# Designing a minibinder for Klebsiella pneumoniae altronate oxidoreductase

Target sequence: MPVAFQAGIDTVGEAMNDAEICAFVEKAIYDEIIPVLDLPRDELVSFASAVTGRFRNPYIKHQLLSIALNGMTKYRTRILPQLLAGQKAHGALPPRLTFALAALIAFYRGERDGESYPVQDDADWISRYQTLWARHRDGQMSTRELVTAVLSVADHWQQDLSQIPGLVELVTADLDAILTCGMRDAVKPLC

Starting binder: MSDDDDFKIYAAIDLLDLFMMFLSGDFDDFLEDDDFSEEERREMRRLGNRLKRRFKKRNPDYFQ

Predicted starting complex, target first:
């Protein structure tokens, strides 16, 4: 398990060479991120094409990305602003950025198929997710309650995300789909 | 394989983070640590620096 996370570059290449996963990434960038950046679209598209074209190169072998490290801070600082801007600009939540939040919450469950994998983040988040997912496994907390508990941590998000119209509902629906149907089936409508 | 699918999506989320990191911050370490050609490095720096200056001007409170 730890070796697979340290080889995250190979997984990035595999994701970009998987037609459905690549489509998810490209649609998130071109349809949800770029439109809210208030920069010339033609220049952003050229930049994104250069960056994503490089991700397809299977010979790039270094550890720029660590998918197991500090995901809560990464999302808050890098993705959340575009989610909020999209909601403000369009009156609708960006579906792929919102799915990414649901998938992030699922990652912090720390297991797959009965086998644990390490999750590295601030101790407060690790302890909080351990408590929330344990209660969820025991039937003491619904998926909606778990999502609400995560999104209401205003000290992390710098606002109470549970108050954003529709966000708890959509993240819950996406997380329930991941938990019951599996990641591939859950993401497929967004590919 | 559903397990591979999970980690492909987690990697996809990191690609979104990485795209924003390049746009809003310094990506020279990425360019130097990869075997980019000098022409690729020059083009990436030129375009990225222009976008970064405009991004910071229009979004002065945005941080990484």
């Amino acid at each position: 398990m730890p070796v697979a996370f340290q080889a995250g570059i190979d997984t990035v290449g595999e994701a970009m060479n998987d037609a459905e996963i690549c489509a998810f990434v490209e649609k998130a960038i071109y349809d949800e991120i770029i439109p809210v950046l208030d920069l010339p679209r033609d220049e952003l598209v050229s930049f994104a094409s250069a960056v994503t074209g490089r991700f397809r190169n299977p010979y790039i072998k270094h550890q720029l990305l660590s998918i197991a490290l500090n995901g809560m801070t990464k999302y808050r600082t890098r993705i959340l602003p575009q989610l909020l801007a999209g909601q403000k600009a369009h009156g609708a939540l960006p579906p792929r950025l919102t799915f990414a939040l649901a998938a992030l919450i699922a990652f912090y469950r720390g297991e797959r198929d009965g086998e644990s994998y390490p999750v590295q983040d601030d101790a407060d988040w690790i302890s909080r997710y351990q408590t929330l997912w344990a209660r969820h496994r025991d039937g003491q907390m619904s998926t909606r309650e778990l999502v609400t508990a995560v999104l209401s941590v205003a000290d992390h998000w710098q606002q109470d995300l549970s108050q954003i119209p529709g966000l708890v509902e959509l993240v819950t629906a996406d997380l329930d789909a991941i938990l019951t149907c599996g990641m591939r089936d859950a993401v497929k409508p967004l590919c | 394989m559903s397990d591979d699918d999970d980690f492909k999506i987690y990697a996809a989320i990191d690609l979104l983070d990485l795209f924003m990191m390049f746009l809003s911050g310094d990506f020279d370490d990425f360019l130097e640590d990869d075997d980019f050609s000098e022409e690729e490095r020059r083009e990436m720096r030129r375009l990225g620096n222009r976008l970064k200056r405009r991004f910071k001007k229009r979004n002065p409170d945005y941080f990484q």

All structures and binding effects here are computed predictions, not measurements.

## Helix 1 and the target's basic residues

Binder D17, in helix 1, lies against target K74 and R78. Does D17L bind less well than the reference (the best design so far, initially the starting binder)?

Prediction: Yes, far less well. No reliable bound arrangement emerges, probably because leucine removes a negative charge beside these basic side chains. The change is dropped.

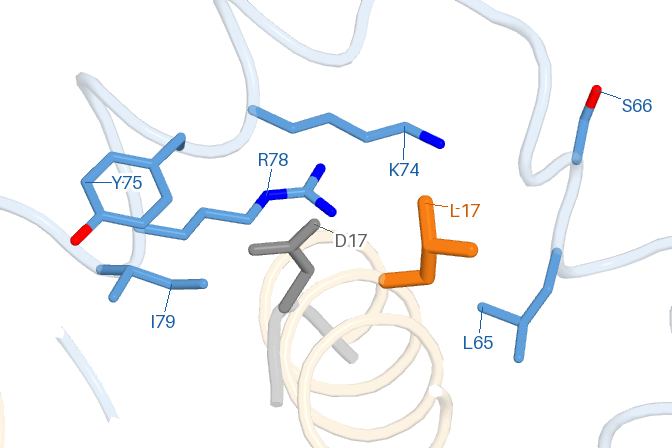
D17L overlaid on the reference pose near target K74, R78 and I79, with the old side chain gray, the new one orange and target residues blue. Throughout, dashed lines are the polar contacts of just the one model drawn; the text counts only contacts that most of the models share.

Binder I9 touches target I21, M183 and V187; binder M21 meets target R78, F36 meets target R54, and Y62 hydrogen-bonds to the target backbone at T77 and R78. Would ordering I9A/M21Q/F36K/Y62N give you a better binder?

Prediction: No, a worse one, with uncertain placement. Smaller or more polar side chains may sacrifice packing, but their effects cannot be separated.

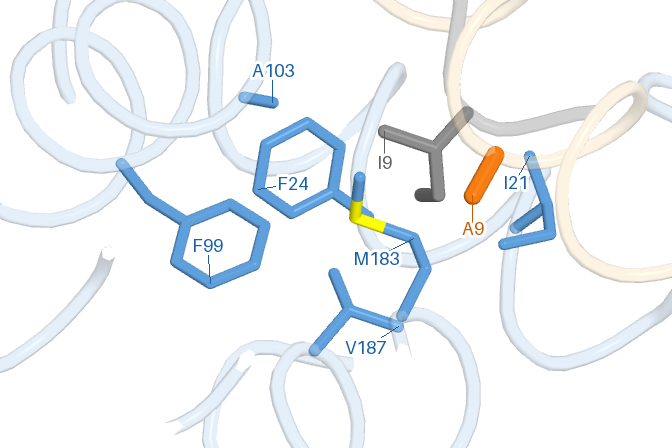
I9A with target I21, F24, M183 and V187.

Binder M21, in helix 1, rests against target R78. Does M21D strengthen the binder's hold?

Prediction: Yes, greatly. D21 keeps that contact and adds a salt bridge, while binder D14 gains a hydrogen bond to the target's A68 backbone. A carboxylate likely suits arginine better than neutral methionine does. M21D is carried forward as the new reference.

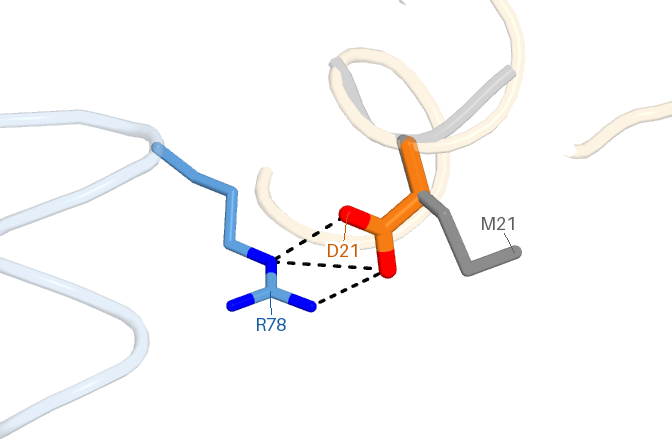
M21D beside target R78.

## Helix 3 and the helix 1 face

Binder F55, in helix 3, sits against target L37 and L39. Is F55M a tighter or looser binder than the reference?

Prediction: Looser. Methionine only grazes target L37, suggesting that the broad ring covers this nonpolar patch better.

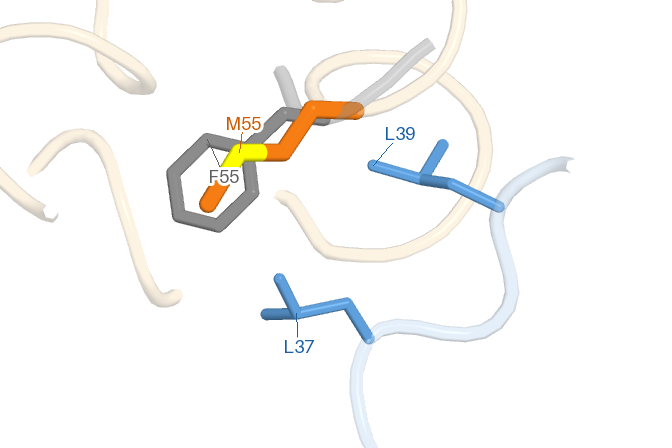
F55M with target L37 and L39.

Binder F7 contacts target I67, R112 and Y117, and L16 nestles among target V25, A28, I29 and I79. Binder D14 and E40 form salt bridges with target K74 and R54, respectively. Does F7Y/D14P/L16F/E40P bind better?

Prediction: No, much worse, with no dependable pose. The prolines remove charges and could distort both helices, though the aromatic changes may contribute.

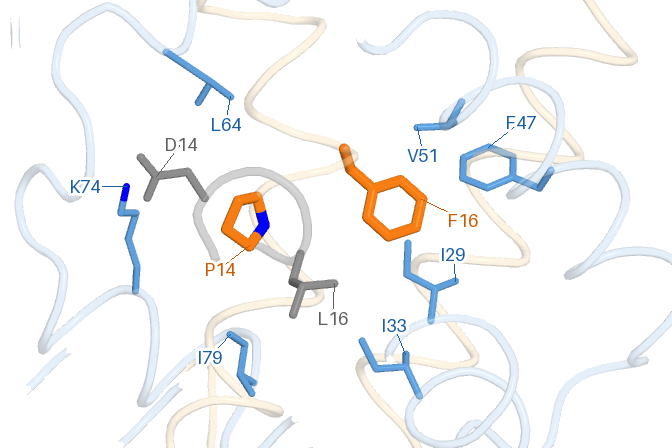
L16F and D14P overlaid on the reference pose, with target I29, L64, K74 and I79.

Binder D5 pairs with target R184, F36 touches target R54, L47 lies on target E43, S46 and F47, and binder R54 meets target P40. Does D5E/F36W/L47Y/R54K bind less well than the reference?

Prediction: Yes, far less well. Binder E5 keeps its salt bridge but approaches the like-charged target D18. Binder Y47 hydrogen-bonds to target E43's backbone, and K54 pairs with its side chain. These new bonds do not explain the loss, and this candidate isolates no cause.

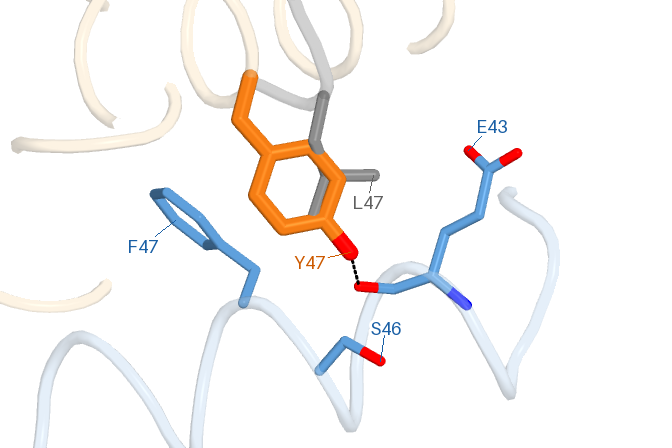
L47Y with target E43, S46 and F47.

Binder L47 spans target E43, S46 and F47 from helix 3. Would ordering L47K give you a better binder?

Prediction: No, a worse one. Lysine hydrogen-bonds to target S46 but gives up leucine's packing, apparently a poor trade.

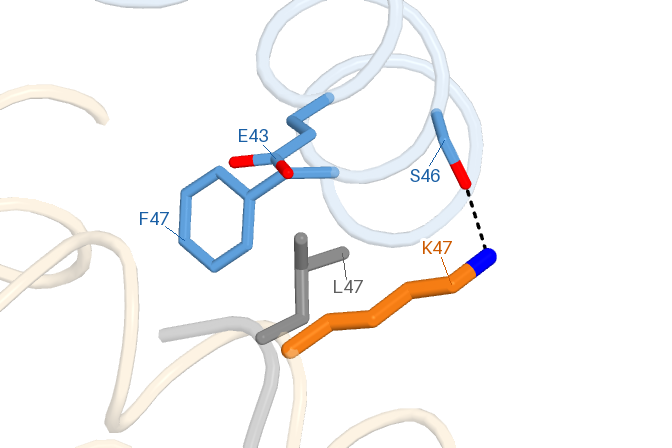
L47K with target E43, S46 and F47.

The reference still has L47 against target E43, S46 and F47. Does L47Y alone strengthen binding?

Prediction: No, binding gets much weaker. Tyrosine keeps those neighbors and hydrogen-bonds to target E43's backbone, but binder R50 loses its salt bridge to E43, and binder L51 leaves target E43 and L44. The ring may displace nearby side chains, and it could account for the earlier loss with D5E/F36W/L47Y/R54K.

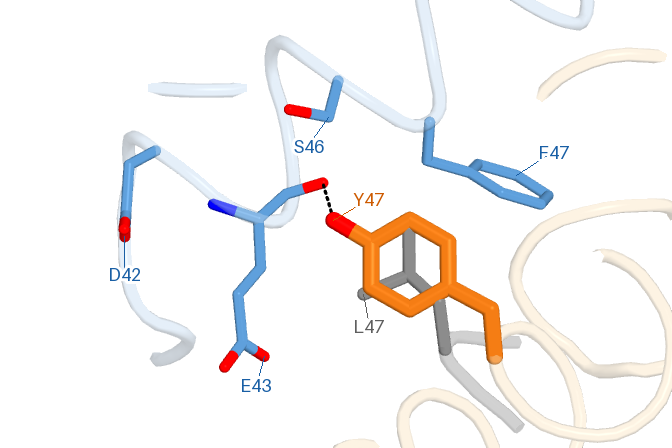
L47Y with target D42, E43, S46 and F47.

In helix 1, binder D4 pairs with target R112 and D14 with target K74. Binder Y10 touches target I67, A103, F107 and M183, while L15 touches target V12, M16, F55 and L64. Is D4S/Y10F/D14L/L15F tighter or looser?

Prediction: Far looser, with no credible docking. Lost salt bridges or crowding are plausible causes, but neither is tested alone.

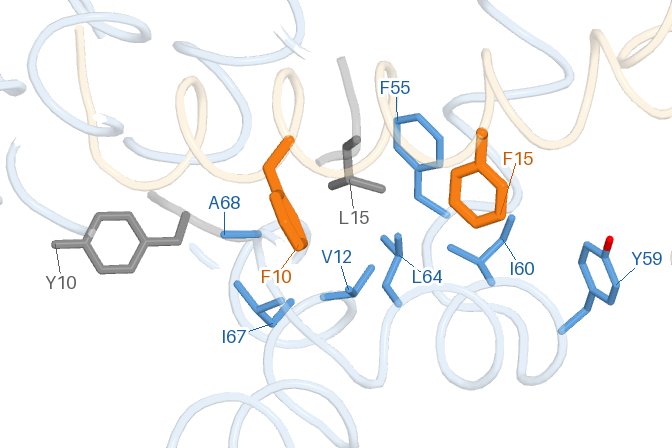
L15F and Y10F overlaid on the reference pose, with target V12, F55, L64 and I67.

Binder R54, in helix 3, leans on target P40. Does R54F bind better?

Prediction: No, worse. The ring contacts target L39 instead, and binder L47 loses touch with target E43. Removing a positive charge near target D38 and E43 may matter, though the contacts leave this unsettled.

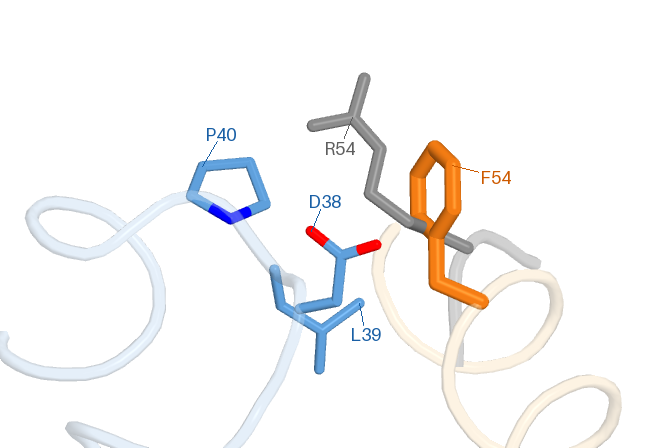
R54F with target D38, L39 and P40.

Binder D4 and E40 pair with target R112 and R54, respectively. Binder L23 contacts target L37, L44 and F47, and binder R54 touches target P40. Does D4E/L23M/E40K/R54Q bind less well than the reference?

Prediction: Yes, less well. Both salt bridges disappear, binder M23 loses target L37, and binder Q54 only brushes target L39. Reversing a charge that faces arginine is one possible contributor.

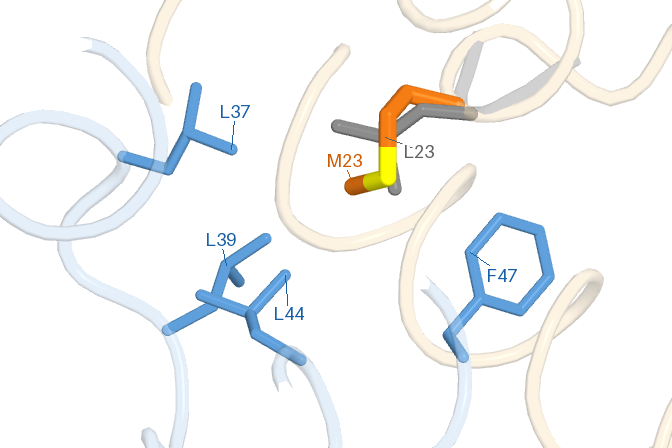
L23M with target L37, L39, L44 and F47.

## Helix 1 and the surrounding loops

Binder L18, in helix 1, touches target I60. Would ordering L18F give you a better binder?

Prediction: No, a worse one. The ring reaches target F55 and L64, but binder D14 loses its hydrogen bond to target A68, and binder L16 leaves target V25. The extra bulk may shift the helix.

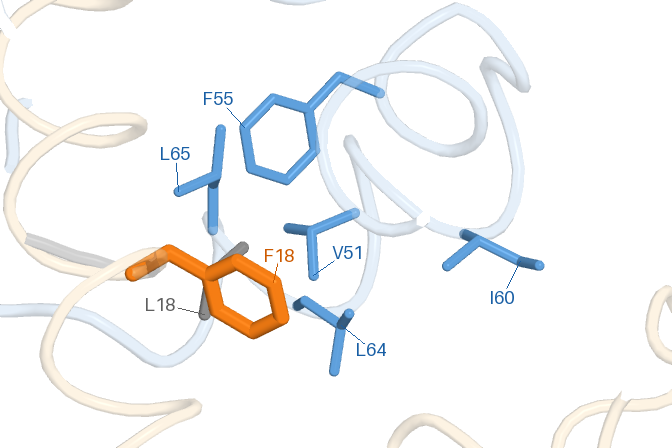
L18F with target F55, I60 and L64.

Binder D5 pairs with target R184 and E40 with target R54. Binder M20 lies on target R78 and Q82, and loop residue D33 skims target Y59. Does D5W/M20Y/D33Q/E40D strengthen binding?

Prediction: No, it becomes much weaker. Binder W5 spreads over target E20, M183, R184 and V187 but forms no salt bridge. Binder Y20 and D40 keep their partners, while Q33 grazes target H62. The lost charge pair may matter, though no change is isolated.

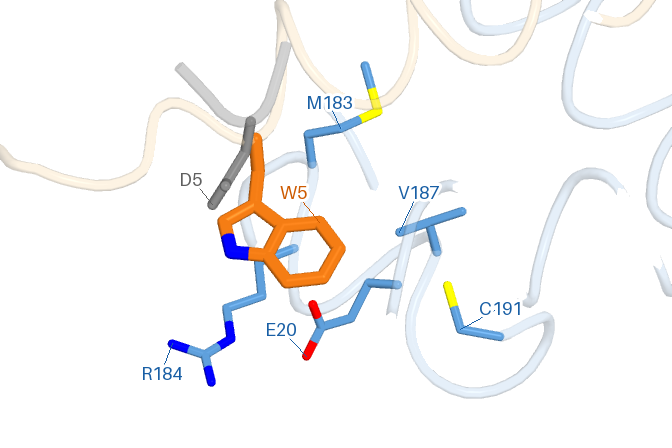
D5W with target E20, M183, R184 and V187.

Binder D17 meets target K74 and R78, and L23 meets target L37, L44 and F47. In a binder loop, D33 skims target Y59 and D34 has no lasting partner. Is D17Q/L23W/D33Y/D34E tighter or looser?

Prediction: Looser. Binder Q17, W23, Y33 and E34 reach target I79, L39, Q63 and H62, respectively, but binder D14 loses its bonds to target K74 and A68. As with D17L, neutralizing position 17 may contribute.

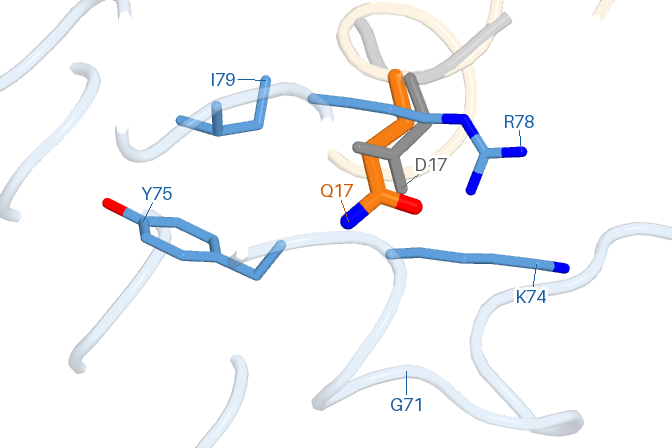
D17Q with target K74, R78 and I79.

Binder D6 touches target M183, L51 contacts target L39, E43, L44 and F47, R58 pairs with target D38, and Y62 rests on target T77 and R78. Does D6N/L51A/R58K/Y62H bind better?

Prediction: No, worse. Binder A51 keeps only target L39, K58 loses the salt bridge, and H62 moves to target P81 and L84. A looser grip by helix 3 is one possible explanation.

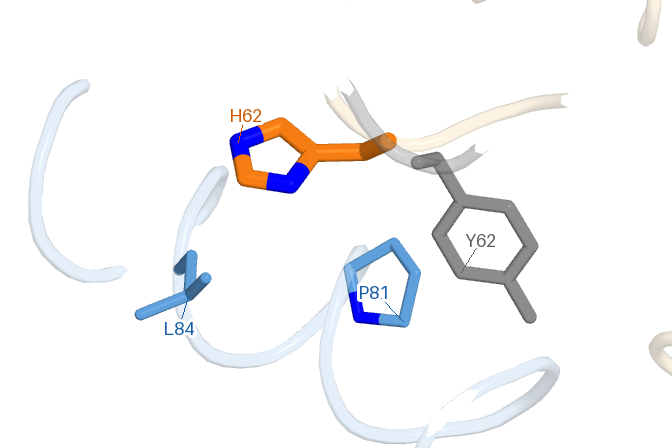
Y62H with target P81 and L84, the earlier binder overlaid on the new pose.

## The N-terminal region and helix 3

Binder I9 contacts target I21, M183 and V187, and I13 contacts target A100 and A103. Binder M44 touches target F47 and A50, and R50 pairs with target E43. Does I9R/I13A/M44L/R50Q bind less well than the reference?

Prediction: Yes, far less well, and no trustworthy pose results. Arginine in a nonpolar pocket is a plausible problem, but the other changes may share responsibility.

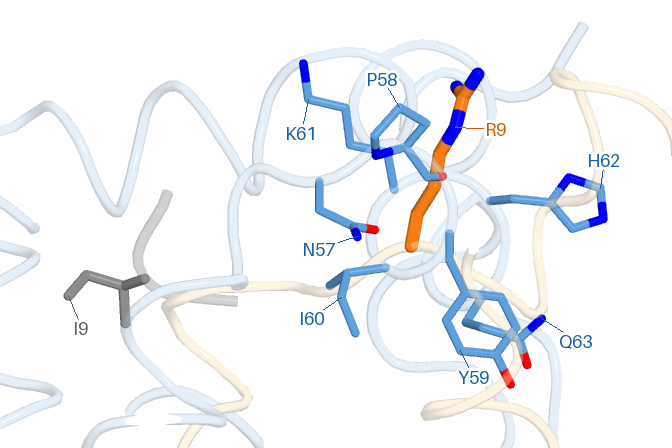
I9R overlaid on the reference pose, with target Y59, I60 and Q63.

Binder S2 grazes target E14, A11 touches target T11 and V12, D29 meets target Y59, and M44 lies on target F47 and A50. Would ordering S2L/A11I/D29E/M44Y give you a better binder?

Prediction: Yes, a better one. Binder L2 settles against target F5, F107, R112 and Y117, while I11 extends to target A15, L64 and I67. Binder E29 retains target Y59, and Y44 keeps only target A50. Fuller nonpolar packing may explain the gain, though no single change earns the credit. This candidate becomes the reference.

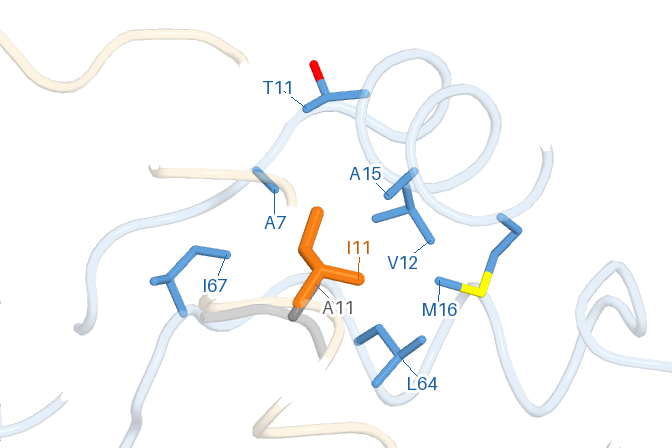
A11I with target T11, V12, A15, L64 and I67.

## What the target wants

The best design carries S2L/A11I/M21D/D29E/M44Y and is predicted to bind far better than the starting binder, with a confidently modeled interface.

Final binder: MLDDDDFKIYIAIDLLDLFMDFLSGDFDEFLEDDDFSEEERREYRRLGNRLKRRFKKRNPDYFQ

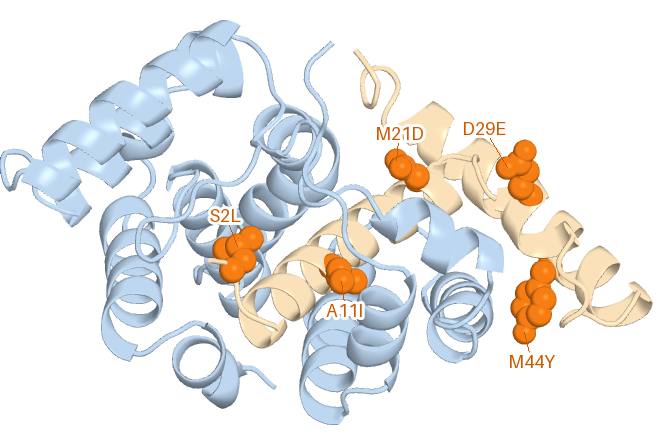
The final complex, with the target pale blue, the binder pale orange and side chains that differ from the start as orange spheres.

The predictions favor acidic binder residues at 14, 17 and 21, facing target K74 and R78; single changes support this for 17 and 21. They also favor keeping binder D5, E40, R50 and R58 opposite target R184, R54, E43 and D38, respectively, although these were changed only in groups.

Nonpolar binder residues carry much of the modeled interface: I9, I11, I13, L15 and L16 along helix 1, L2 ahead of it, and L51 in helix 3. Single changes favor keeping leucine at 18 and 47, arginine at 54, and phenylalanine at 55 against target L39.

The predictions argue against aromatic bulk at binder positions 18, 47 and 54, lysine at 47 and, less directly, prolines within the helices. A new contact offers little if it costs established ones nearby.